Improving a minibinder against a Bacteroidales periplasmic heavy metal sensor

The starting design is a 66-residue, four-helix minibinder that sits against a mostly helical surface of a periplasmic heavy metal sensor from Bacteroidales. All structures and binding effects described here come from computation, and none has been measured.

Target sequence, possibly one domain of the protein: MKRFLLILAIALTTLQVYGQGNRKFDPKKFEAELEQFIVTDAALTPQEASAFFPIYKEMQRKQRMLFNKVRRYRHVDIGDDKSCLEAIKNRDEAELEIKKLQQQYHLKFCEILPAKKVLRIIRAEDKFHRQAFRRATGRK

Starting design: MSVSIVDLPDEADEIVEKTDGLSPELKGLIRYLAANSAPEDVAKILQHGAEHGSLEAMKDFVDELD

The two are predicted to dock like this:
């Protein structure tokens, strides 16, 4: 019985990897894998994960909105000093806004999780991104 | 030298257009991370690729982060 379950798990893993060969990037699958990696690497309980991920997804949505907002400002004409000064101010303000958003949400995470788990989550994101990049480039 | 979070999506598009040998999955990953990234390490990887213009330079830099 245990050997049958192990063989089935290996087969399912093999099918998953085989189906991914030379395919385009799938953002929904990437996000699901990231969330699962966070649970494991930060050792979240089911209750902690249930409280955390809705807030995490809210932060991700707002962060994407800020990046899209910045793109709308990239048509600034470099023709004179006044326009250049405005562009500099807009760039600096956008970076501050993104960092303020991240700070606000990290504090919110610490309201529902121990700070050590929040730090583990931050580190898990970085680790997962590096692992995903290695896989996509063909390195282990 | 350092990649601004504000410029990261445009720099990602430049990297994927200028770097030979990128798989479709890698191009999509680079663009996704640039549009959603908070991690400074990802920004450094993308900037390093832009400065050195090679997939191998990006791979070597990633290995050094571990």
């Amino acid at each position: 019985m245990k050997r049958f379950l192990l063989i089935l798990a290996i087969a399912l893993t093999t099918l998953q990897v085989y189906g991914q060969g030379n395919r385009k990037f799938d953002p929904k699958k990437f996000e699901a894998e990231l969330e699962q990696f966070i649970v494991t690497d930060a050792a979240l309980t089911p209750q902690e994960a249930s409280a955390f991920f809705p807030i995490y997804k809210e932060m991700q949505r707002k962060q994407r909105m800020l990046f899209n907002k910045v793109r709308r400002y990239r048509h600034v004409d470099i023709g004179d000093d006044k326009s250049c000064l405005e562009a500099i101010k807009n760039r600096d303000e956008a970076e501050l806004e993104i960092k303020k958003l991240q700070q606000q949400y990290h504090l919110k995470f610490c309201e529902i999780l121990p700070a050590k788990k929040v730090l583990r989550i931050i580190r898990a994101e970085d680790k997962f991104h590096r692992q995903a990049f290695r896989r996509a480039t063909g390195r282990k | 030298m350092s990649v601004s979070i504000v410029d990261l999506p445009d720099e990602a598009d430049e990297i994927v257009e200028k770097t030979d040998g990128l798989s479709p999955e890698l191009k999509g990953l680079i663009r996704y991370l640039a549009a959603n990234s908070a991690p400074e390490d990802v920004a450094k990887i993308l900037q390093h690729g832009a400065e050195h213009g090679s997939l191998e330079a990006m791979k070597d830099f990633v290995d050094e982060l571990d």

Near the binder's N-terminus, Ile5 and Val6 lie on a patch that includes target Phe67, Val70 and Ile98, while binder Asp7 and Asp10 pair with target Arg91 and Arg74. Helix 2 lays Leu26, Leu29, Tyr32 and Leu33 across an aromatic surface containing target Phe25, Phe30, His129 and Phe133. Helices 3 and 4 add packing around target Phe133, and acidic residues there and at the C-terminus meet target Arg130, Arg134 and Arg139.

Every change is in the binder. Each mutant is built from, and compared with, the best design so far, which I call the parent sequence.

1. Val6Leu and Gly28Leu come together. Val6, in the N-terminal loop, rests against target Val70, Arg91 and Glu95, while Gly28 in helix 2 only grazes target Phe25. Predicted affinity is lower, and neither change is kept. The mutant has no reliably modelled placement on the target, so its contacts cannot explain the result. Either leucine may be too bulky for the space available.

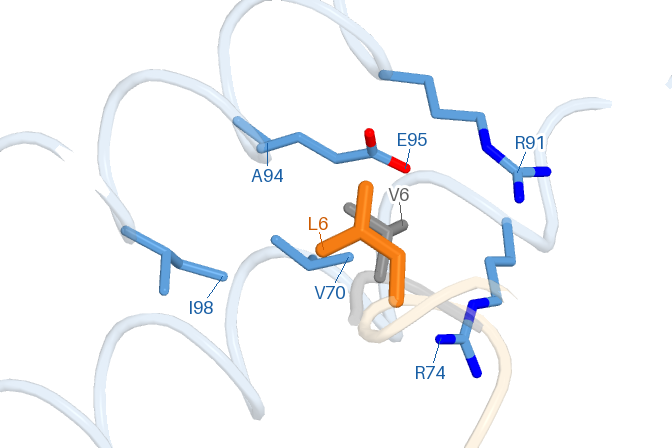
Val6Leu, with the old side chain in gray, the new one in orange, and target residues including Val70, Arg91 and Glu95 in blue. These views use one predicted model apiece and draw its polar contacts as dashes; only those that persist from model to model count as bonds in the text.

2. Ala38Met lengthens a residue in the loop after helix 2, where alanine just brushes target Gln63 and Gln102. Computed binding is essentially unchanged, so alanine stays. The methionine reaches target Phe67, Glu95, Ile98 and Lys99, but the binder shifts. Binder Ile5 and Val6 find new contacts, while Ser4 loses its hydrogen bond to target Glu95 and binder Ile30 leaves target Phe133. The gains and losses plausibly cancel.

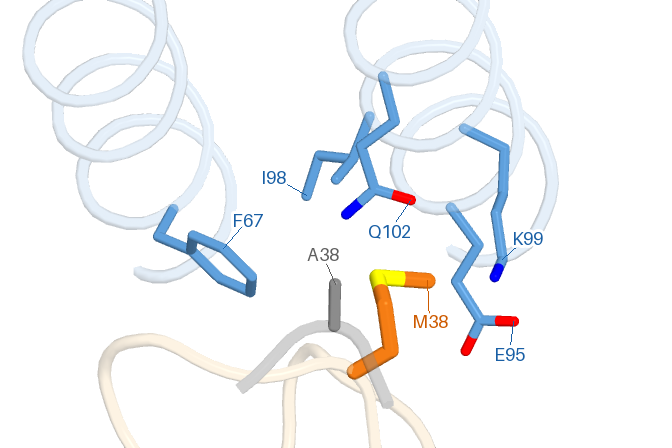
Ala38Met near target Phe67, Glu95, Ile98 and Lys99, with the old binder overlaid on the new pose.

3. Glu25Asp is paired with Lys59Trp. Glu25 in helix 2 lightly touches target Arg23, Lys24, Phe25 and Ala136. Binder Lys59 in helix 4 lies against target Thr137 and Arg139 and hydrogen bonds with them. Computed binding goes down, and the parent sequence stands. No dependable complex emerges, leaving it open whether the shorter acid, the large indole or the combination is responsible.

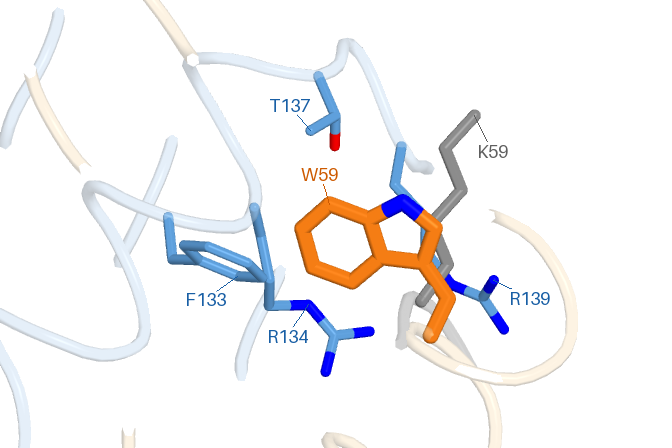
Lys59Trp beside target Phe133, Arg134, Thr137 and Arg139.

4. Pro9Gln in helix 1 comes with Ala35Met in helix 2. Both old residues make only marginal contact, Pro9 with target Arg71 and Ala35 with target Phe67 and Arg71. Predicted affinity is higher, and both changes enter the parent sequence. Gln9 hydrogen bonds to the backbone of target Phe67 and lies along target Arg71 and Arg74, while Met35 meets target Asn68 and Arg71. Binder Asp13 also gains a salt bridge to target Arg74. The longer side chains seem to span a gap, though this mutant cannot divide the credit between them.

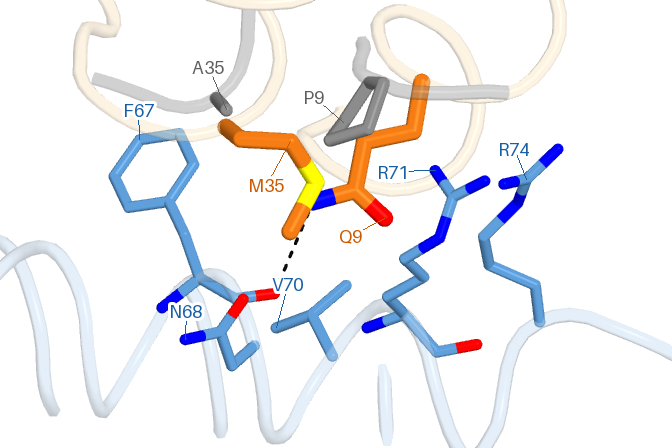
Pro9Gln and Ala35Met with target Phe67, Asn68, Arg71 and Arg74.

5. Leu26His replaces a helix 2 leucine nestled against target Phe133, Ala136 and Thr137. The mutant has lower predicted affinity and is dropped. Its position on the target is too uncertain to read contacts from. A reasonable inference is that a polar imidazole, which is costly to take out of water, suits this largely nonpolar patch poorly.

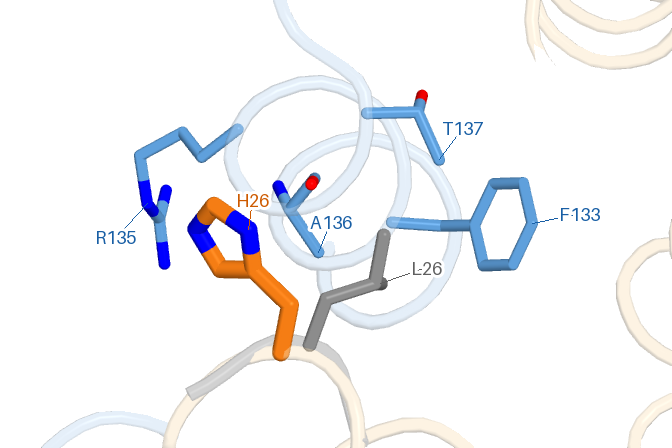
Leu26His next to target Phe133, Ala136 and Thr137.

6. Met35Glu puts an acid where the new methionine contacts target Asn68 and Arg71. Predicted affinity holds about level, and Met35 remains. The glutamate forms a salt bridge with target Arg71, which apparently makes up for the lost packing. Arginine offers both a hydrocarbon stem and a charged tip, so quite different long side chains can partner it.

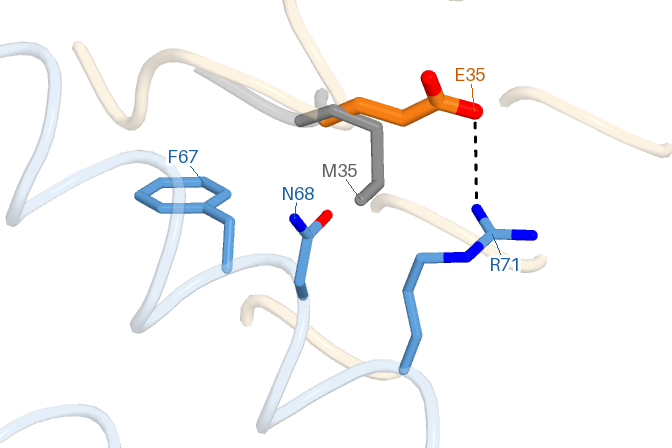
Met35Glu with target Phe67, Asn68 and Arg71.

7. Pro24Ala alters the start of helix 2, where the proline leans on target Asn22. Computed binding hardly moves, and the change is not carried forward. The alanine makes only glancing contact with target Lys24 and Phe25, which suggests that the proline's contact with this target loop contributes little.

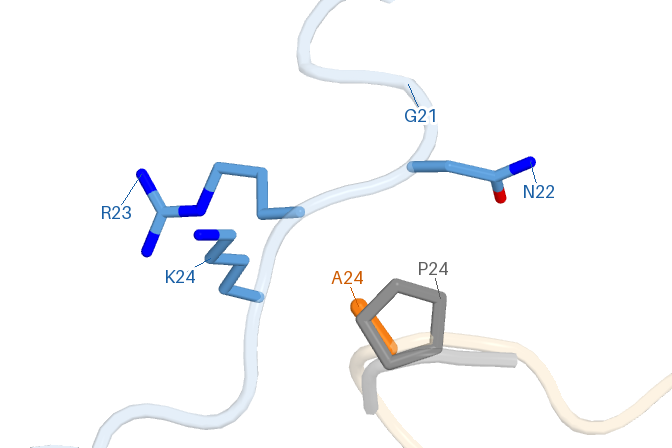
Pro24Ala alongside target Gly21, Asn22, Arg23 and Lys24.

8. Ser23Ile and Asp60Tyr are made together. Ser23, in the loop before helix 2, skims target Ala136, and binder Asp60 in helix 4 forms a salt bridge with target Arg139. Computed binding goes down, so both are discarded. There is no trustworthy model of the new interface. Tyrosine cannot keep an ion pair and isoleucine may disturb the turn into the helix, but neither effect is tested alone.

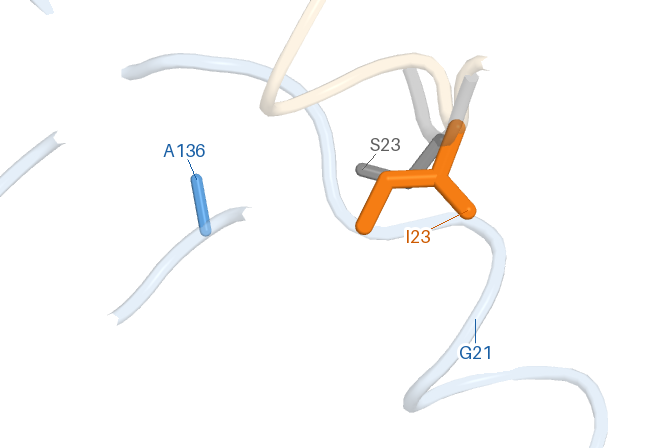
Ser23Ile near target Gly21 and Ala136.

9. Lys59Ile removes a lysine that hydrogen bonds to the backbone of target Thr137 and rests on that residue and target Arg139, close to the arginine's positive charge. Predicted affinity is about the same, and the parent sequence keeps lysine. Isoleucine preserves the packing without the hydrogen bond or the like-charge contact. Relief from repulsion may offset the missing bond.

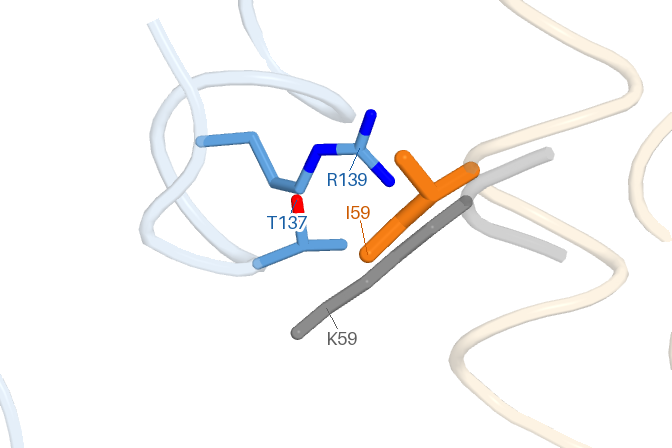
Lys59Ile against target Thr137 and Arg139.

10. Met35Ile swaps one hydrophobic side chain for another at the helix 2 position facing target Asn68 and Arg71. Here predicted affinity is lower, and methionine is retained. Isoleucine only brushes those residues and target Arg64 and Phe67. Since glutamate is tolerated, reach probably matters more than hydrophobicity: methionine and glutamate extend outward, whereas isoleucine is shorter and branches beside the backbone.

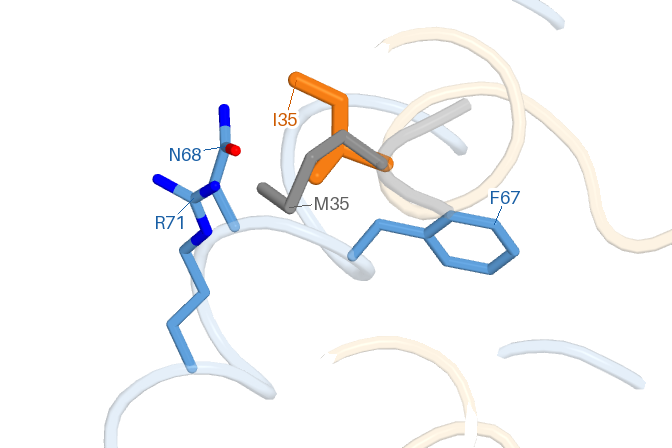
Met35Ile with target Phe67, Asn68 and Arg71.

11. Leu46Gln accompanies Lys59Gly. Leu46 in helix 3 contacts target Phe133, and binder Lys59 sits against target Thr137 and Arg139. Computed binding goes down, and the pair is rejected. Neither new residue keeps a consistent contact with the target. Binder Ile30 also leaves target Phe133, and binder Glu56 loses its salt bridge to target Arg139. Thinner packing is a likely cause, and glycine may loosen helix 4, but the two changes cannot be separated.

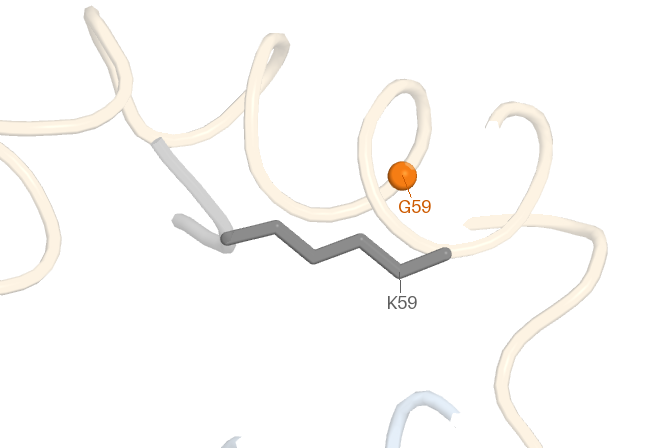
Lys59Gly with the old binder overlaid on the new pose and no target residue near enough to draw.

12. Tyr32Lys replaces the helix 2 tyrosine that sits among target Phe25, Pro27, Phe30 and Glu31 and hydrogen bonds to that glutamate. Predicted affinity is far lower, and Tyr32 stays. The mutant cannot be placed on the target with confidence. Although lysine could in principle pair with the glutamate, it lacks a broad, flat ring, and losing that packing surface is the likely problem.

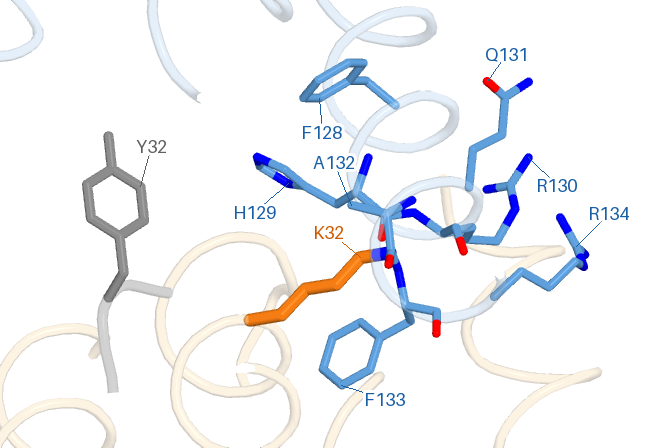
Tyr32Lys overlaid on the earlier design's pose, with target residues Phe128 through Arg134.

13. Val6Ala is combined with Gln9Glu. In the parent sequence, Val6 contacts target Val70, Arg74 and Arg91, while Gln9 bonds to the backbone of target Phe67 and lies along target Arg71 and Arg74. Computed binding goes down, and neither change survives. With no reliable complex, the reasons are conjecture. Alanine offers less packing surface, and a charged glutamate cannot donate a hydrogen bond to a backbone carbonyl, however attractive the nearby arginines look.

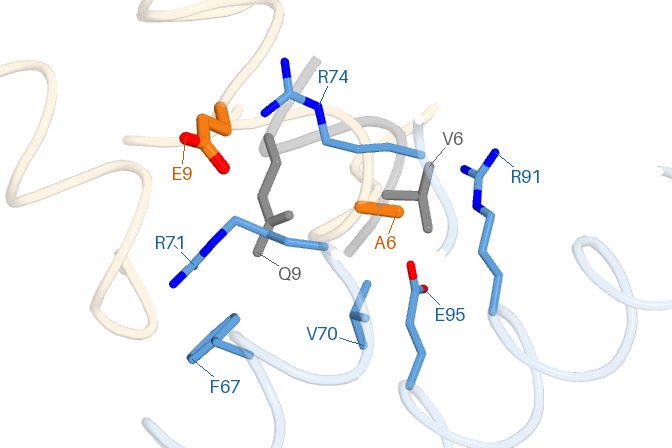
Gln9Glu and Val6Ala among target Phe67, Val70, Arg71, Arg74 and Arg91.

14. Ser4Asp adds a charge to the N-terminal loop, where the serine now hydrogen bonds to target Arg91. There is no appreciable difference in predicted affinity, so serine stays. Aspartate makes a salt bridge with that arginine but also lands near target Glu95. Attraction and repulsion probably balance.

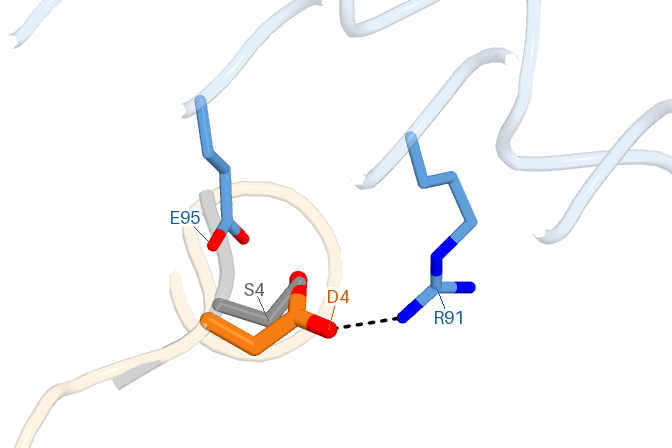
Ser4Asp with target Arg91 and Glu95.

15. Gly28Met and Ala34Ile enlarge two small helix 2 residues, which have only faint contact with target Phe25 and Phe67, respectively. Computed binding goes down sharply, and the parent sequence is unchanged. No well-defined binding arrangement is available to explain it. The added bulk may crowd the interface or the binder's own fold. Both mutants that enlarge Gly28 fare worse, but each carries a second change.

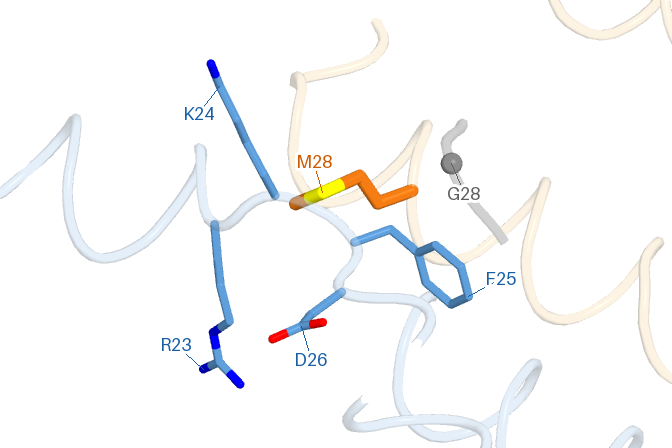
Gly28Met overlaid on the earlier design's pose, near target Arg23, Lys24, Phe25 and Asp26.

16. Asp63Tyr takes away a helix 4 acid that pairs with target Arg134 and Arg139. Predicted affinity stays roughly where it was, and the change is not adopted. The tyrosine scarcely reaches target Arg134. Binder Glu56 and Lys59 lose contacts with target Arg139, while binder Asp10 gains packing against target Arg74. The lost ion pairs may be worth little, as is common where water competes for the charges.

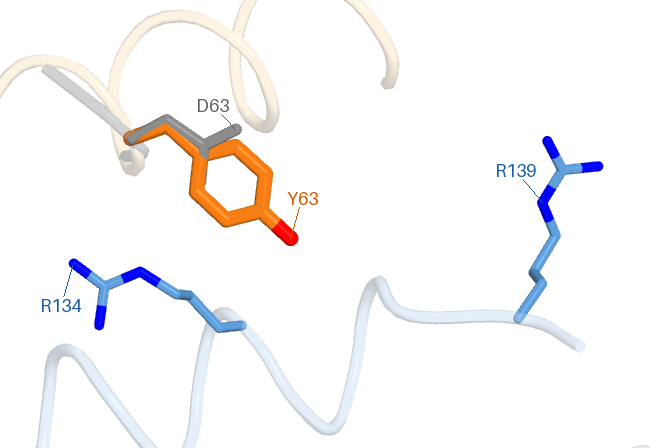
Asp63Tyr beside target Arg134 and Arg139.

17. Pro39Ser changes the loop between helices 2 and 3, where proline rests on target His129. Computed binding goes up, and Ser39 joins the parent sequence. The serine hydrogen bonds to target Asp126. Binder Ser37 gains a hydrogen bond to target His129 and binder Met35 settles onto target Phe67, although binder Val6 and Ile30 lose some packing. A small hydrogen bond donor suits a carboxylate, and a freer loop backbone may help its neighbours adjust.

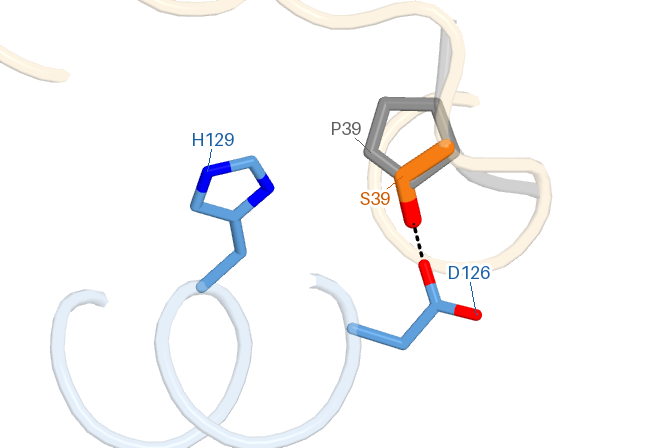
Pro39Ser with target Asp126 and His129.

18. Leu26Phe brings an aromatic ring to the helix 2 position that touches target Phe133, Ala136 and Thr137. The two designs have similar predicted affinity, and leucine is kept. Phenylalanine contacts the same residues. Binder Glu25 gains packing with target Lys24 and Phe25, while binder Leu29 loses it with target Phe133. Taken with Leu26His, this suggests that the site has room for a ring but prefers a nonpolar side chain.

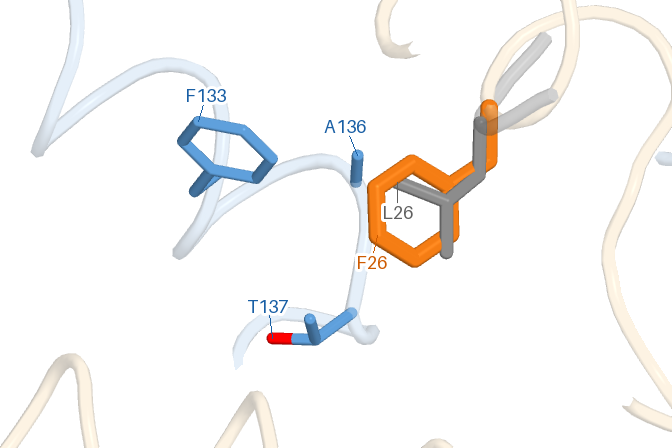
Leu26Phe next to target Phe133, Ala136 and Thr137.

19. Ile5Phe enlarges the N-terminal loop residue lying on target Phe67 and Ile98. Predicted affinity is far higher, and the change is kept. Phe5 retains those partners, and the backbones of binder Phe5 and Val6 now hydrogen bond to target Glu95. Val6 also gains packing against target Ala94 and Glu95. Some contacts disappear, including those of binder Leu33 and Ser37 with target His129. The ring probably fills the hydrophobic patch better and seats the loop where its backbone can bond.

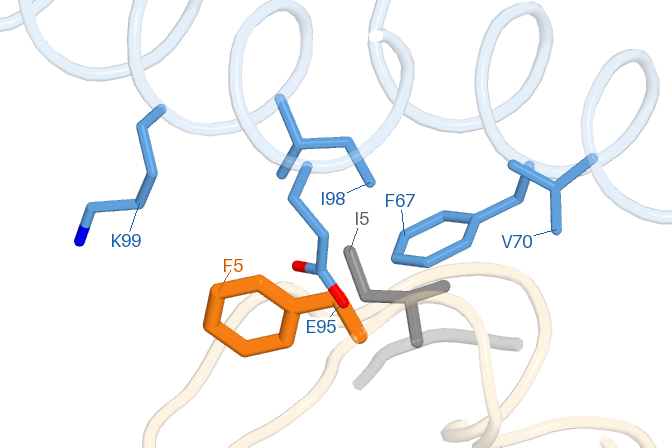
Ile5Phe among target Phe67, Val70, Glu95, Ile98 and Lys99.

The best design overall carries Ile5Phe, Pro9Gln, Ala35Met and Pro39Ser. Its predicted affinity is far higher than that of the starting design, and its interface is modelled with confidence.

Final design: MSVSFVDLQDEADEIVEKTDGLSPELKGLIRYLAMNSASEDVAKILQHGAEHGSLEAMKDFVDELD

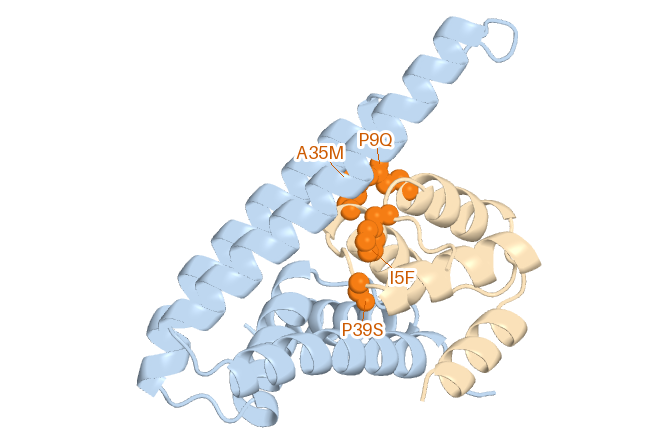
The whole final complex, with the target in pale blue, the binder in pale orange and the side chains that differ from the start as orange spheres.

So what does this target want? The predictions favor nonpolar packing on two patches. On the one around target Phe67 and Ile98, they prefer phenylalanine to isoleucine at binder position 5, with Val6 alongside and the loop backbone bonded to target Glu95. On the one around target Phe25, Phe30 and Phe133, they favor keeping binder Tyr32 and a leucine or phenylalanine at position 26, with binder Leu29, Leu33 and Leu46 packing nearby.

Around those patches, the predictions favor side chains that reach a specific partner. That means serine at binder position 39 for target Asp126, and a long residue such as methionine or glutamate at position 35. Glutamine at position 9 bonds to the target backbone, though its predicted benefit is seen only together with Met35. Charge looks more negotiable, since single changes that add or remove it at positions 4, 59 and 63 leave computed binding about level.

The clearest things to avoid, by these predictions, are lysine at binder position 32, histidine at 26 and a short, branched isoleucine at 35. Adding bulk at 28 and 34, resizing Val6, and stripping the packing from 46 and 59 also look risky, but that evidence comes only from paired changes.